The target is a DUF3617 family protein from Sphingomonas.

Target sequence: MTGRVRYAFLGVALTAAAPATLLSQIAPGLWEFSGPRNAPVRRVCLREPEVLARVEHQRRNCTQSIVRNDSITAIVDYTCPGAGFGNSKITMLTPRSMRIETQGISGEAPFAYVVQARRIGPCPAH

Starting binder sequence: MKEILKEFKEVFKEMSIKQLKKLKKEFGKVFAKDEAKEYKFIMKQIKKNKGDEEILDELYEELAYFFIDVGGSAKNEGQPKELLKAVKKFAKKN

All structures and binding effects described here, however plausible, are computed rather than measured.

In the starting binder, F41 on helix 3 rests against target M92, L93, T94 and P95. What follows from changing F to M at position 41?

Prediction: The change is predicted to destabilize the complex greatly, and the starting binder remains the parent. No reliable binding arrangement emerges. A flexible methionine probably cannot cover this patch as a broad, rigid ring does.

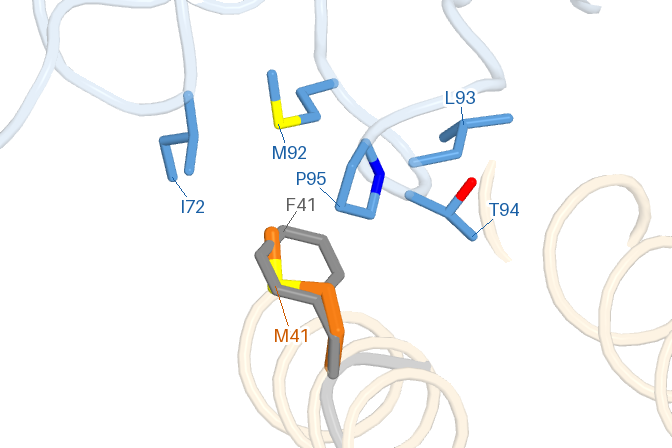
F to M at position 41 beside target M92 through P95, with the old side chain gray, the new one orange and target residues blue. Only one of the repeated predictions is pictured each time, with dashes for its possible hydrogen bonds; the text counts only contacts that most of the models share.

Besides the F41 contacts, binder E54 forms a salt bridge with target R99, binder L59 touches target L93, and binder Y65 lies against target R118. How does a design fare with F to S at position 41, E to Q at 54, L to H at 59 and Y to L at 65?

Prediction: It is far inferior by the score and is dropped. Its placement on the target is uncertain. Lost hydrophobic surface and lost charge could both contribute, but no single change can be blamed.

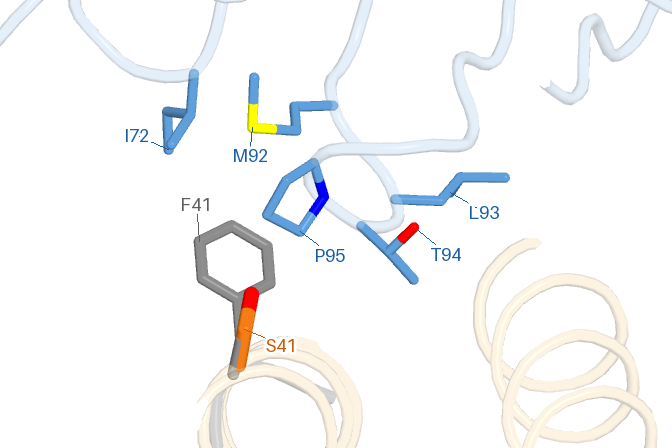
F to S at position 41, overlaid on the parent's pose, near target M92 through P95.

On helix 4, binder E58 contacts target Q116 and pairs with the charge of target R99. What does E to S at position 58 do?

Prediction: The change is computed to be about neutral and is not kept. Serine touches target L93 and R99 and hydrogen-bonds to R99 and Q116. Binder E62 also gains a hydrogen bond to target Q116 while leaving T94. The new bonds may offset the lost salt bridge.

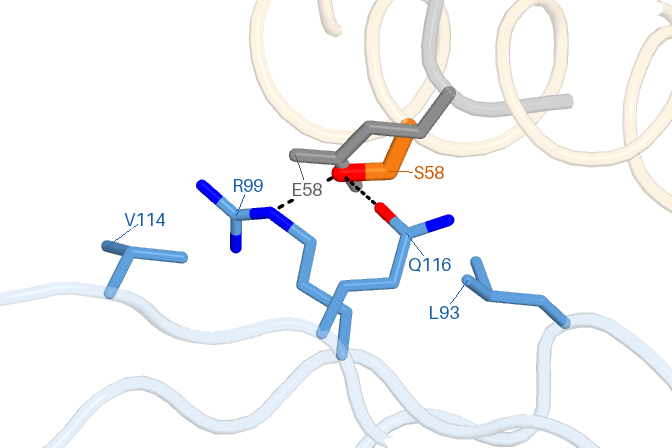
E to S at position 58, with target L93, R99 and Q116.

Binder E38, on helix 3, makes a salt bridge with target R96. What is the effect of E to R at position 38?

Prediction: The design is predicted to bind far worse, so the parent stays. Its contacts cannot be assigned with confidence, but a positive side chain would plausibly repel target R96.

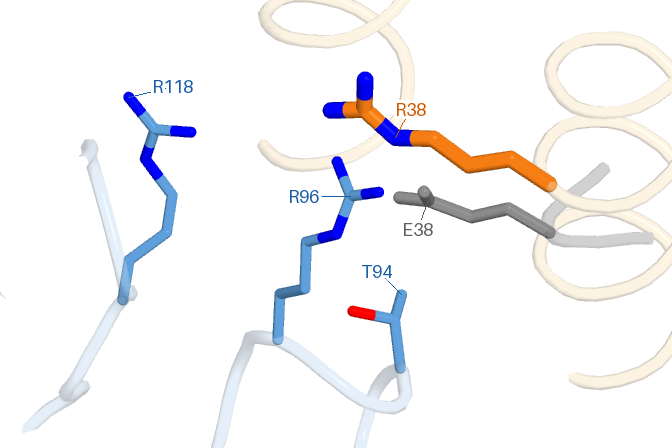
E to R at position 38, with target T94, R96 and R118.

Binder F41 covers the target stretch from M92 to P95. How does K compare there, in a change of F to K at position 41?

Prediction: Lysine is computed to be highly unfavorable and is not adopted. No dependable complex is modelled. The likely costs are losing the ring and placing a charge against a largely nonpolar patch.

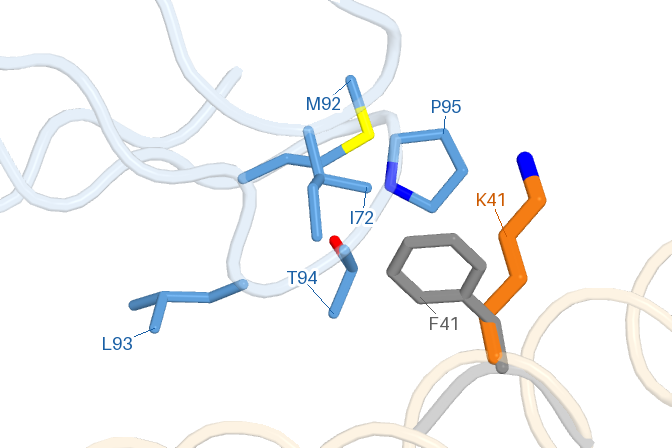
F to K at position 41, overlaid on the parent's pose, near target M92 through P95.

Next to the F41 patch, binder Q45 hydrogen-bonds to the backbone of target M92, while binder E54 and Y65 meet target R99 and R118, respectively. What comes of F to Y at position 41, Q to N at 45, E to D at 54 and Y to N at 65?

Prediction: Together they are predicted to destabilize the complex severely, and none is kept. The binding geometry is unresolved. The added hydroxyl may fit poorly, or the shorter side chains may miss their partners; these effects cannot be separated.

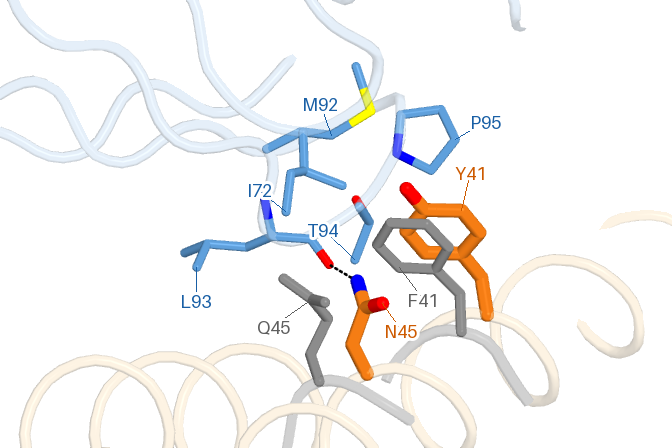
F to Y at position 41 and Q to N at 45, with target I72 and M92 through P95.

The phenyl ring of binder F41 still lies on target M92 through P95. What about F to H at position 41?

Prediction: Much worse binding is predicted, and the parent is retained. The design finds no convincing placement. Histidine is aromatic but smaller and more polar, which suggests that a ring alone is not enough.

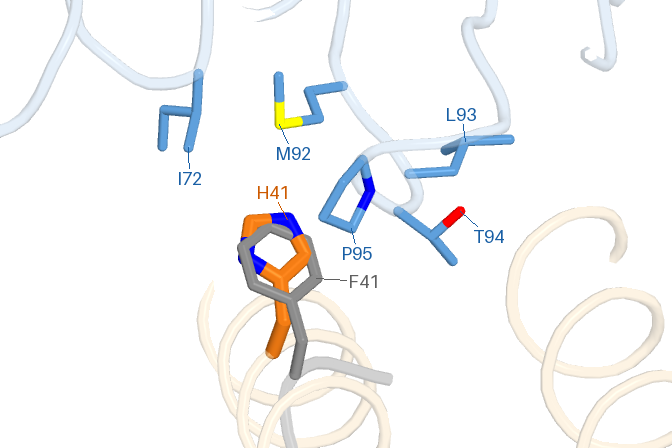
F to H at position 41, facing target M92 through P95.

Binder I42 touches target T94, binder Q45 bonds to the target M92 backbone, and binder I55 and E58 both meet target R99. What results from I to M at position 42, Q to G at 45, I to L at 55 and E to S at 58?

Prediction: The combination is predicted to stabilize the complex, and this design becomes the parent. M42 keeps the contact with target T94, and L55 shifts to target T91. S58 touches target L93 and hydrogen-bonds to R99, with a backbone hydrogen bond to Q116. Binder E54 adds a backbone hydrogen bond with target R99, and binder E62 trades target T94 for a hydrogen bond to Q116. G45 has no lasting contact, and binder K48 leaves target I72. A better fit around target R99 and Q116 may explain the gain, although S58 alone was neutral and no one change earns the credit.

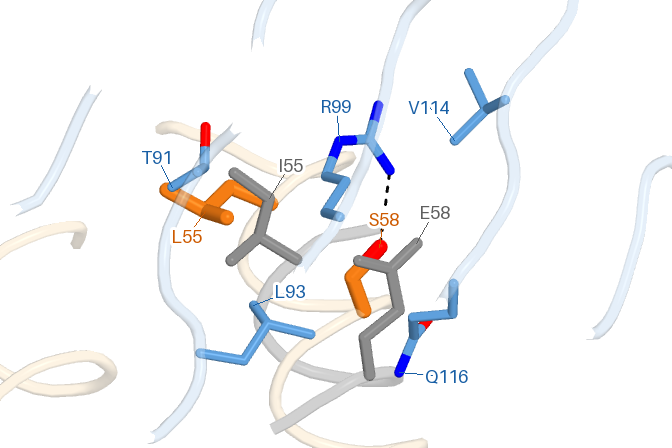
E to S at position 58 and I to L at 55, with target T91, L93, R99 and Q116.

In this parent, binder E62 touches target L93, hydrogen-bonds to S97 and Q116, and forms a salt bridge with R118. Binder E38 pairs with target R96, binder S58 bonds to target R99 and Q116, and binder E61 grazes target S34 and Q116. What happens with E to Q at position 38, S to G at 58, E to S at 61 and E to F at 62?

Prediction: By the score, the design is far inferior, and it is discarded. No trustworthy arrangement is found. Losing the polar links of E62 is a plausible cause, but the other changes may share the blame.

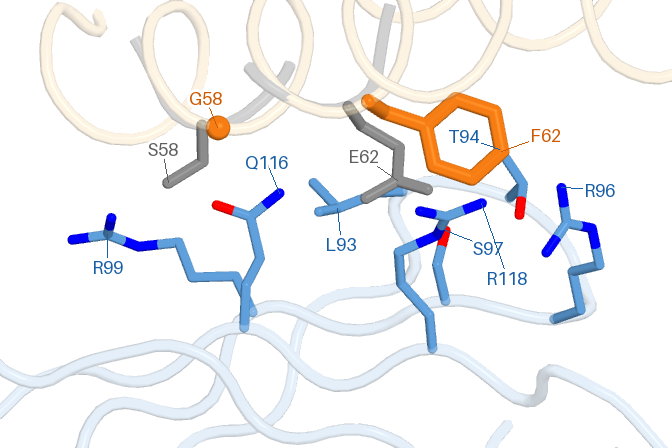
E to F at position 62 and S to G at 58, overlaid on the parent's pose, near target S97, R99, Q116 and R118.

Binder E62 reaches target L93, S97, Q116 and R118. How does E to G at position 62 fare by itself?

Prediction: It is computed to be strongly unfavorable, so E62 stays. Glycine only brushes target Q116, and binder S58 loses its backbone hydrogen bond with that residue. The carboxylate appears to anchor this polar network, and glycine may also loosen the helix.

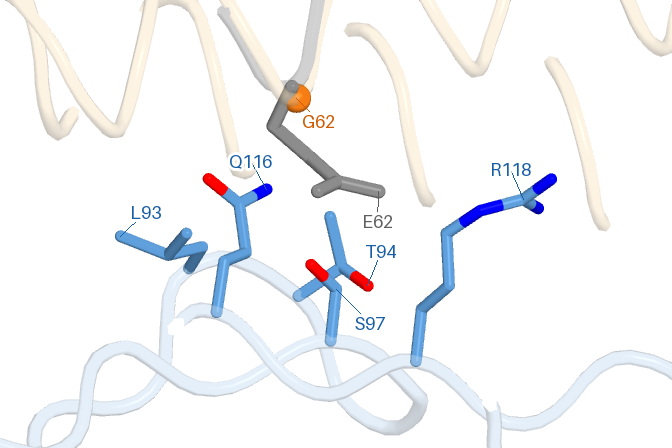
E to G at position 62, with target L93, S97, Q116 and R118.

Binder E38 lies against target T94 as well as pairing with target R96. What does E to N at position 38 bring?

Prediction: The design is predicted to bind worse and is set aside. N38 still touches target T94 but loses R96, probably because a short, neutral amide cannot replace the salt bridge and nothing else steps in.

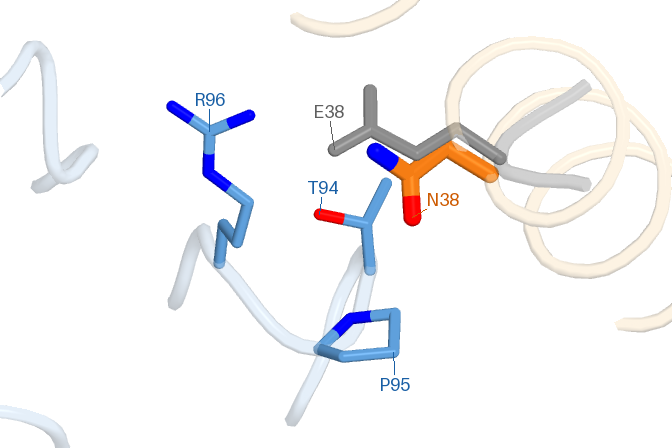
E to N at position 38, with target T94, P95 and R96.

Starting from those same contacts with target T94 and R96, what does E to Q at position 38 do?

Prediction: The design is about level by the score, and the parent keeps E38. Q38 retains only target T94, but binder D34 now forms a salt bridge with target R96. That compensation may be why glutamine is tolerated where asparagine is not.

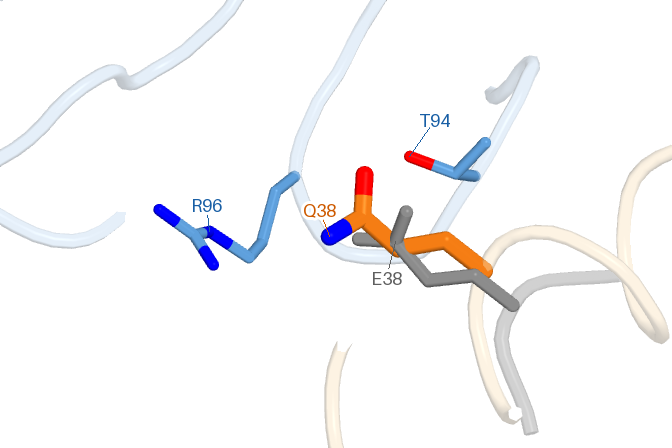
E to Q at position 38, with target T94 and R96.

Binder L59 sits against target L93. How does the complex respond to L to W at position 59?

Prediction: Predicted binding is essentially unchanged, and L59 is retained. Tryptophan keeps the contact with target L93 and hydrogen-bonds to its backbone, while binder E61 gains a hydrogen bond to target S34. There seems to be room for a larger hydrophobic group, though the added bonds bring no evident benefit.

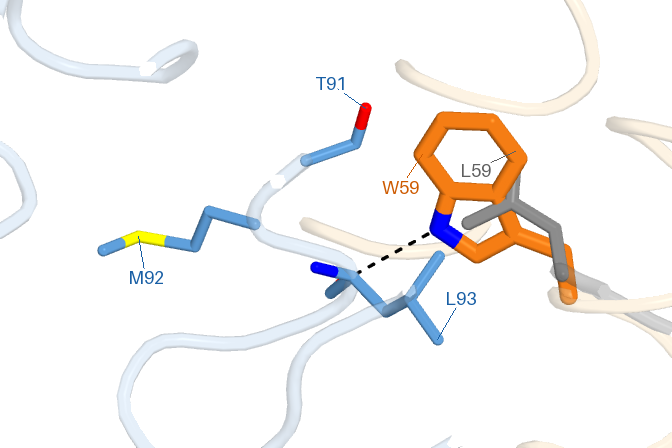
L to W at position 59, with target T91, M92 and L93.

Binder I17 and G78 have no steady target contact, binder E61 skims target S34 and Q116, and binder Y65 leans on target R118. What follows from I to L at position 17, E to K at 61, Y to K at 65 and G to I at 78?

Prediction: The set is computed to be unfavorable and is not carried forward. K65 keeps target R118 and adds a hydrogen bond to S34, K61 remains marginal, and L17 and I78 stay off the target. The contacts do not explain the decline. Positive charge near target R118, or strain in the binder loop at position 78, might contribute.

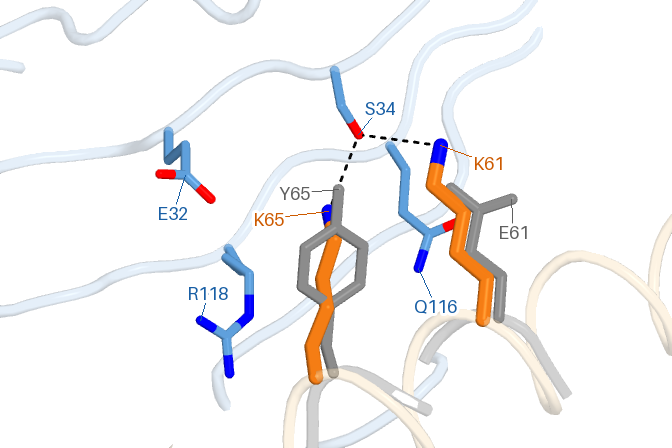
Y to K at position 65 and E to K at 61, with target E32, S34, Q116 and R118.

Binder L55 rests on target T91. What is the result of L to D at position 55?

Prediction: Aspartate is predicted to destabilize the complex greatly, so leucine stays. The binder can no longer be placed reliably. Despite the nearby target R99, this site seems to suit a nonpolar side chain, perhaps because a carboxylate is costly to remove from water.

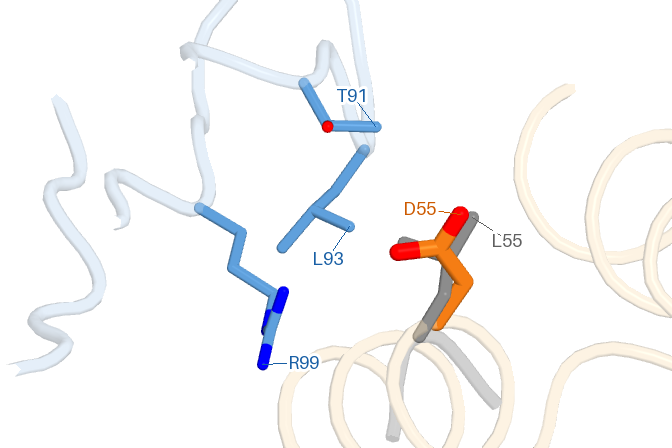
L to D at position 55, with target T91, L93 and R99.

Binder L59 meets target L93, leucine against leucine. What about L to S at position 59?

Prediction: The design is far inferior by the score and is rejected. Serine hardly reaches target L93. Since tryptophan is tolerated, hydrophobic bulk is probably what this position needs.

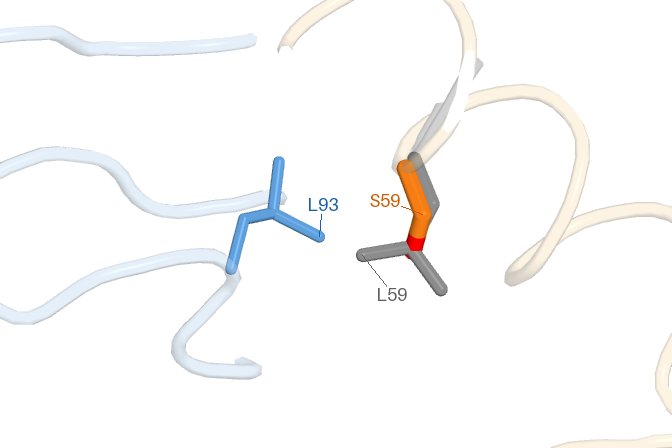
L to S at position 59, beside target L93.

Binder V30, on helix 2, makes no persistent contact with the target. What does V to L at position 30 do?

Prediction: The design is predicted to bind better and becomes the parent. L30 also stays off the target, so contacts do not account for the gain. The larger side chain may improve packing within the binder.

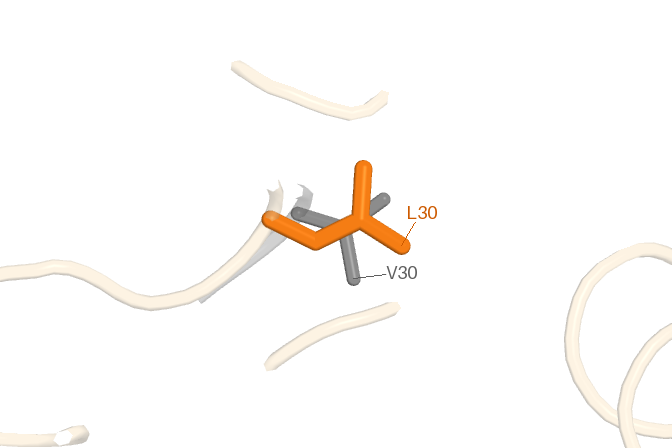
V to L at position 30, with no target residue close enough to be drawn.

Binder E62 still touches target L93 and bonds to S97, Q116 and R118. How does E to D at position 62 compare?

Prediction: The change is computed to be very unfavorable, and the parent stands. No well-defined complex results. Aspartate keeps the charge but is a carbon shorter, suggesting that reach matters too.

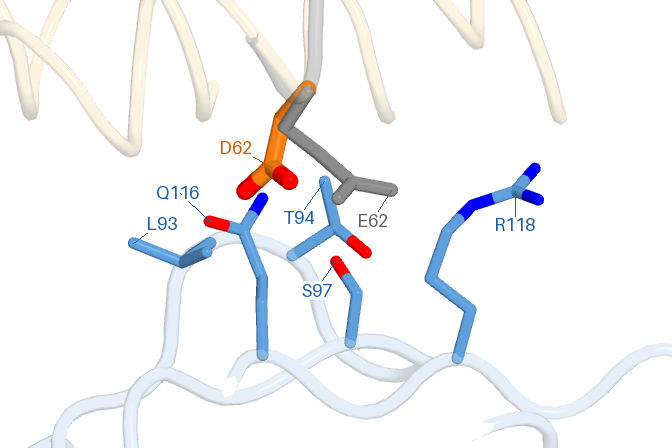
E to D at position 62, overlaid on the parent's pose, near target S97, Q116 and R118.

The best design overall carries V to L at position 30, I to M at 42, Q to G at 45, I to L at 55 and E to S at 58. It is predicted to bind far better than the starting binder, and its interface is modelled with confidence.

Final sequence: MKEILKEFKEVFKEMSIKQLKKLKKEFGKLFAKDEAKEYKFMMKGIKKNKGDEELLDSLYEELAYFFIDVGGSAKNEGQPKELLKAVKKFAKKN

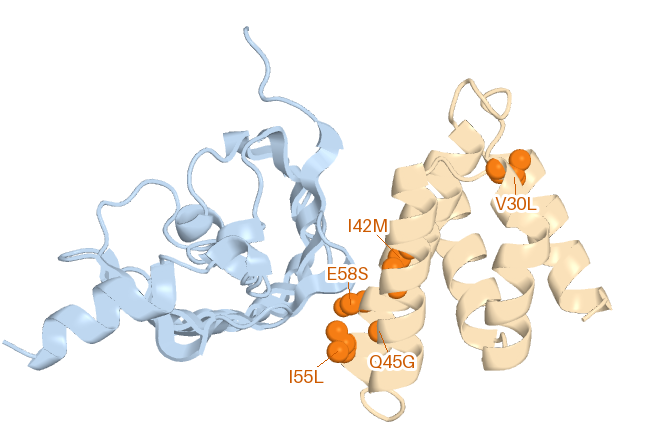
The final complex, with the target pale blue, the binder pale orange and side chains that differ from the start as orange spheres.

For this target, the predictions favor a hydrophobic center on the stretch from T91 to P95. The binder supplies it with phenylalanine at position 41, a nonpolar residue such as leucine at 55, and leucine or tryptophan at 59, with M42 alongside. The hydrogen bond from binder position 45 appears dispensable, at least with the accompanying changes.

Around that center, they favor acidic partners for the target's arginines. Binder position 62 calls for the full length of glutamate to reach target S97, Q116 and R118. Binder E38 pairs with target R96, though glutamine is tolerated, apparently because binder D34 takes over. In the final model, binder E54 and S58 hold target R99, while binder Y65 and D69 meet target R118. Away from the interface, leucine is preferred to valine at position 30.

The predictions argue against replacing binder F41, placing small polar or acidic residues at the hydrophobic sites (serine at 59, aspartate at 55), shortening E62, or putting arginine or asparagine at 38.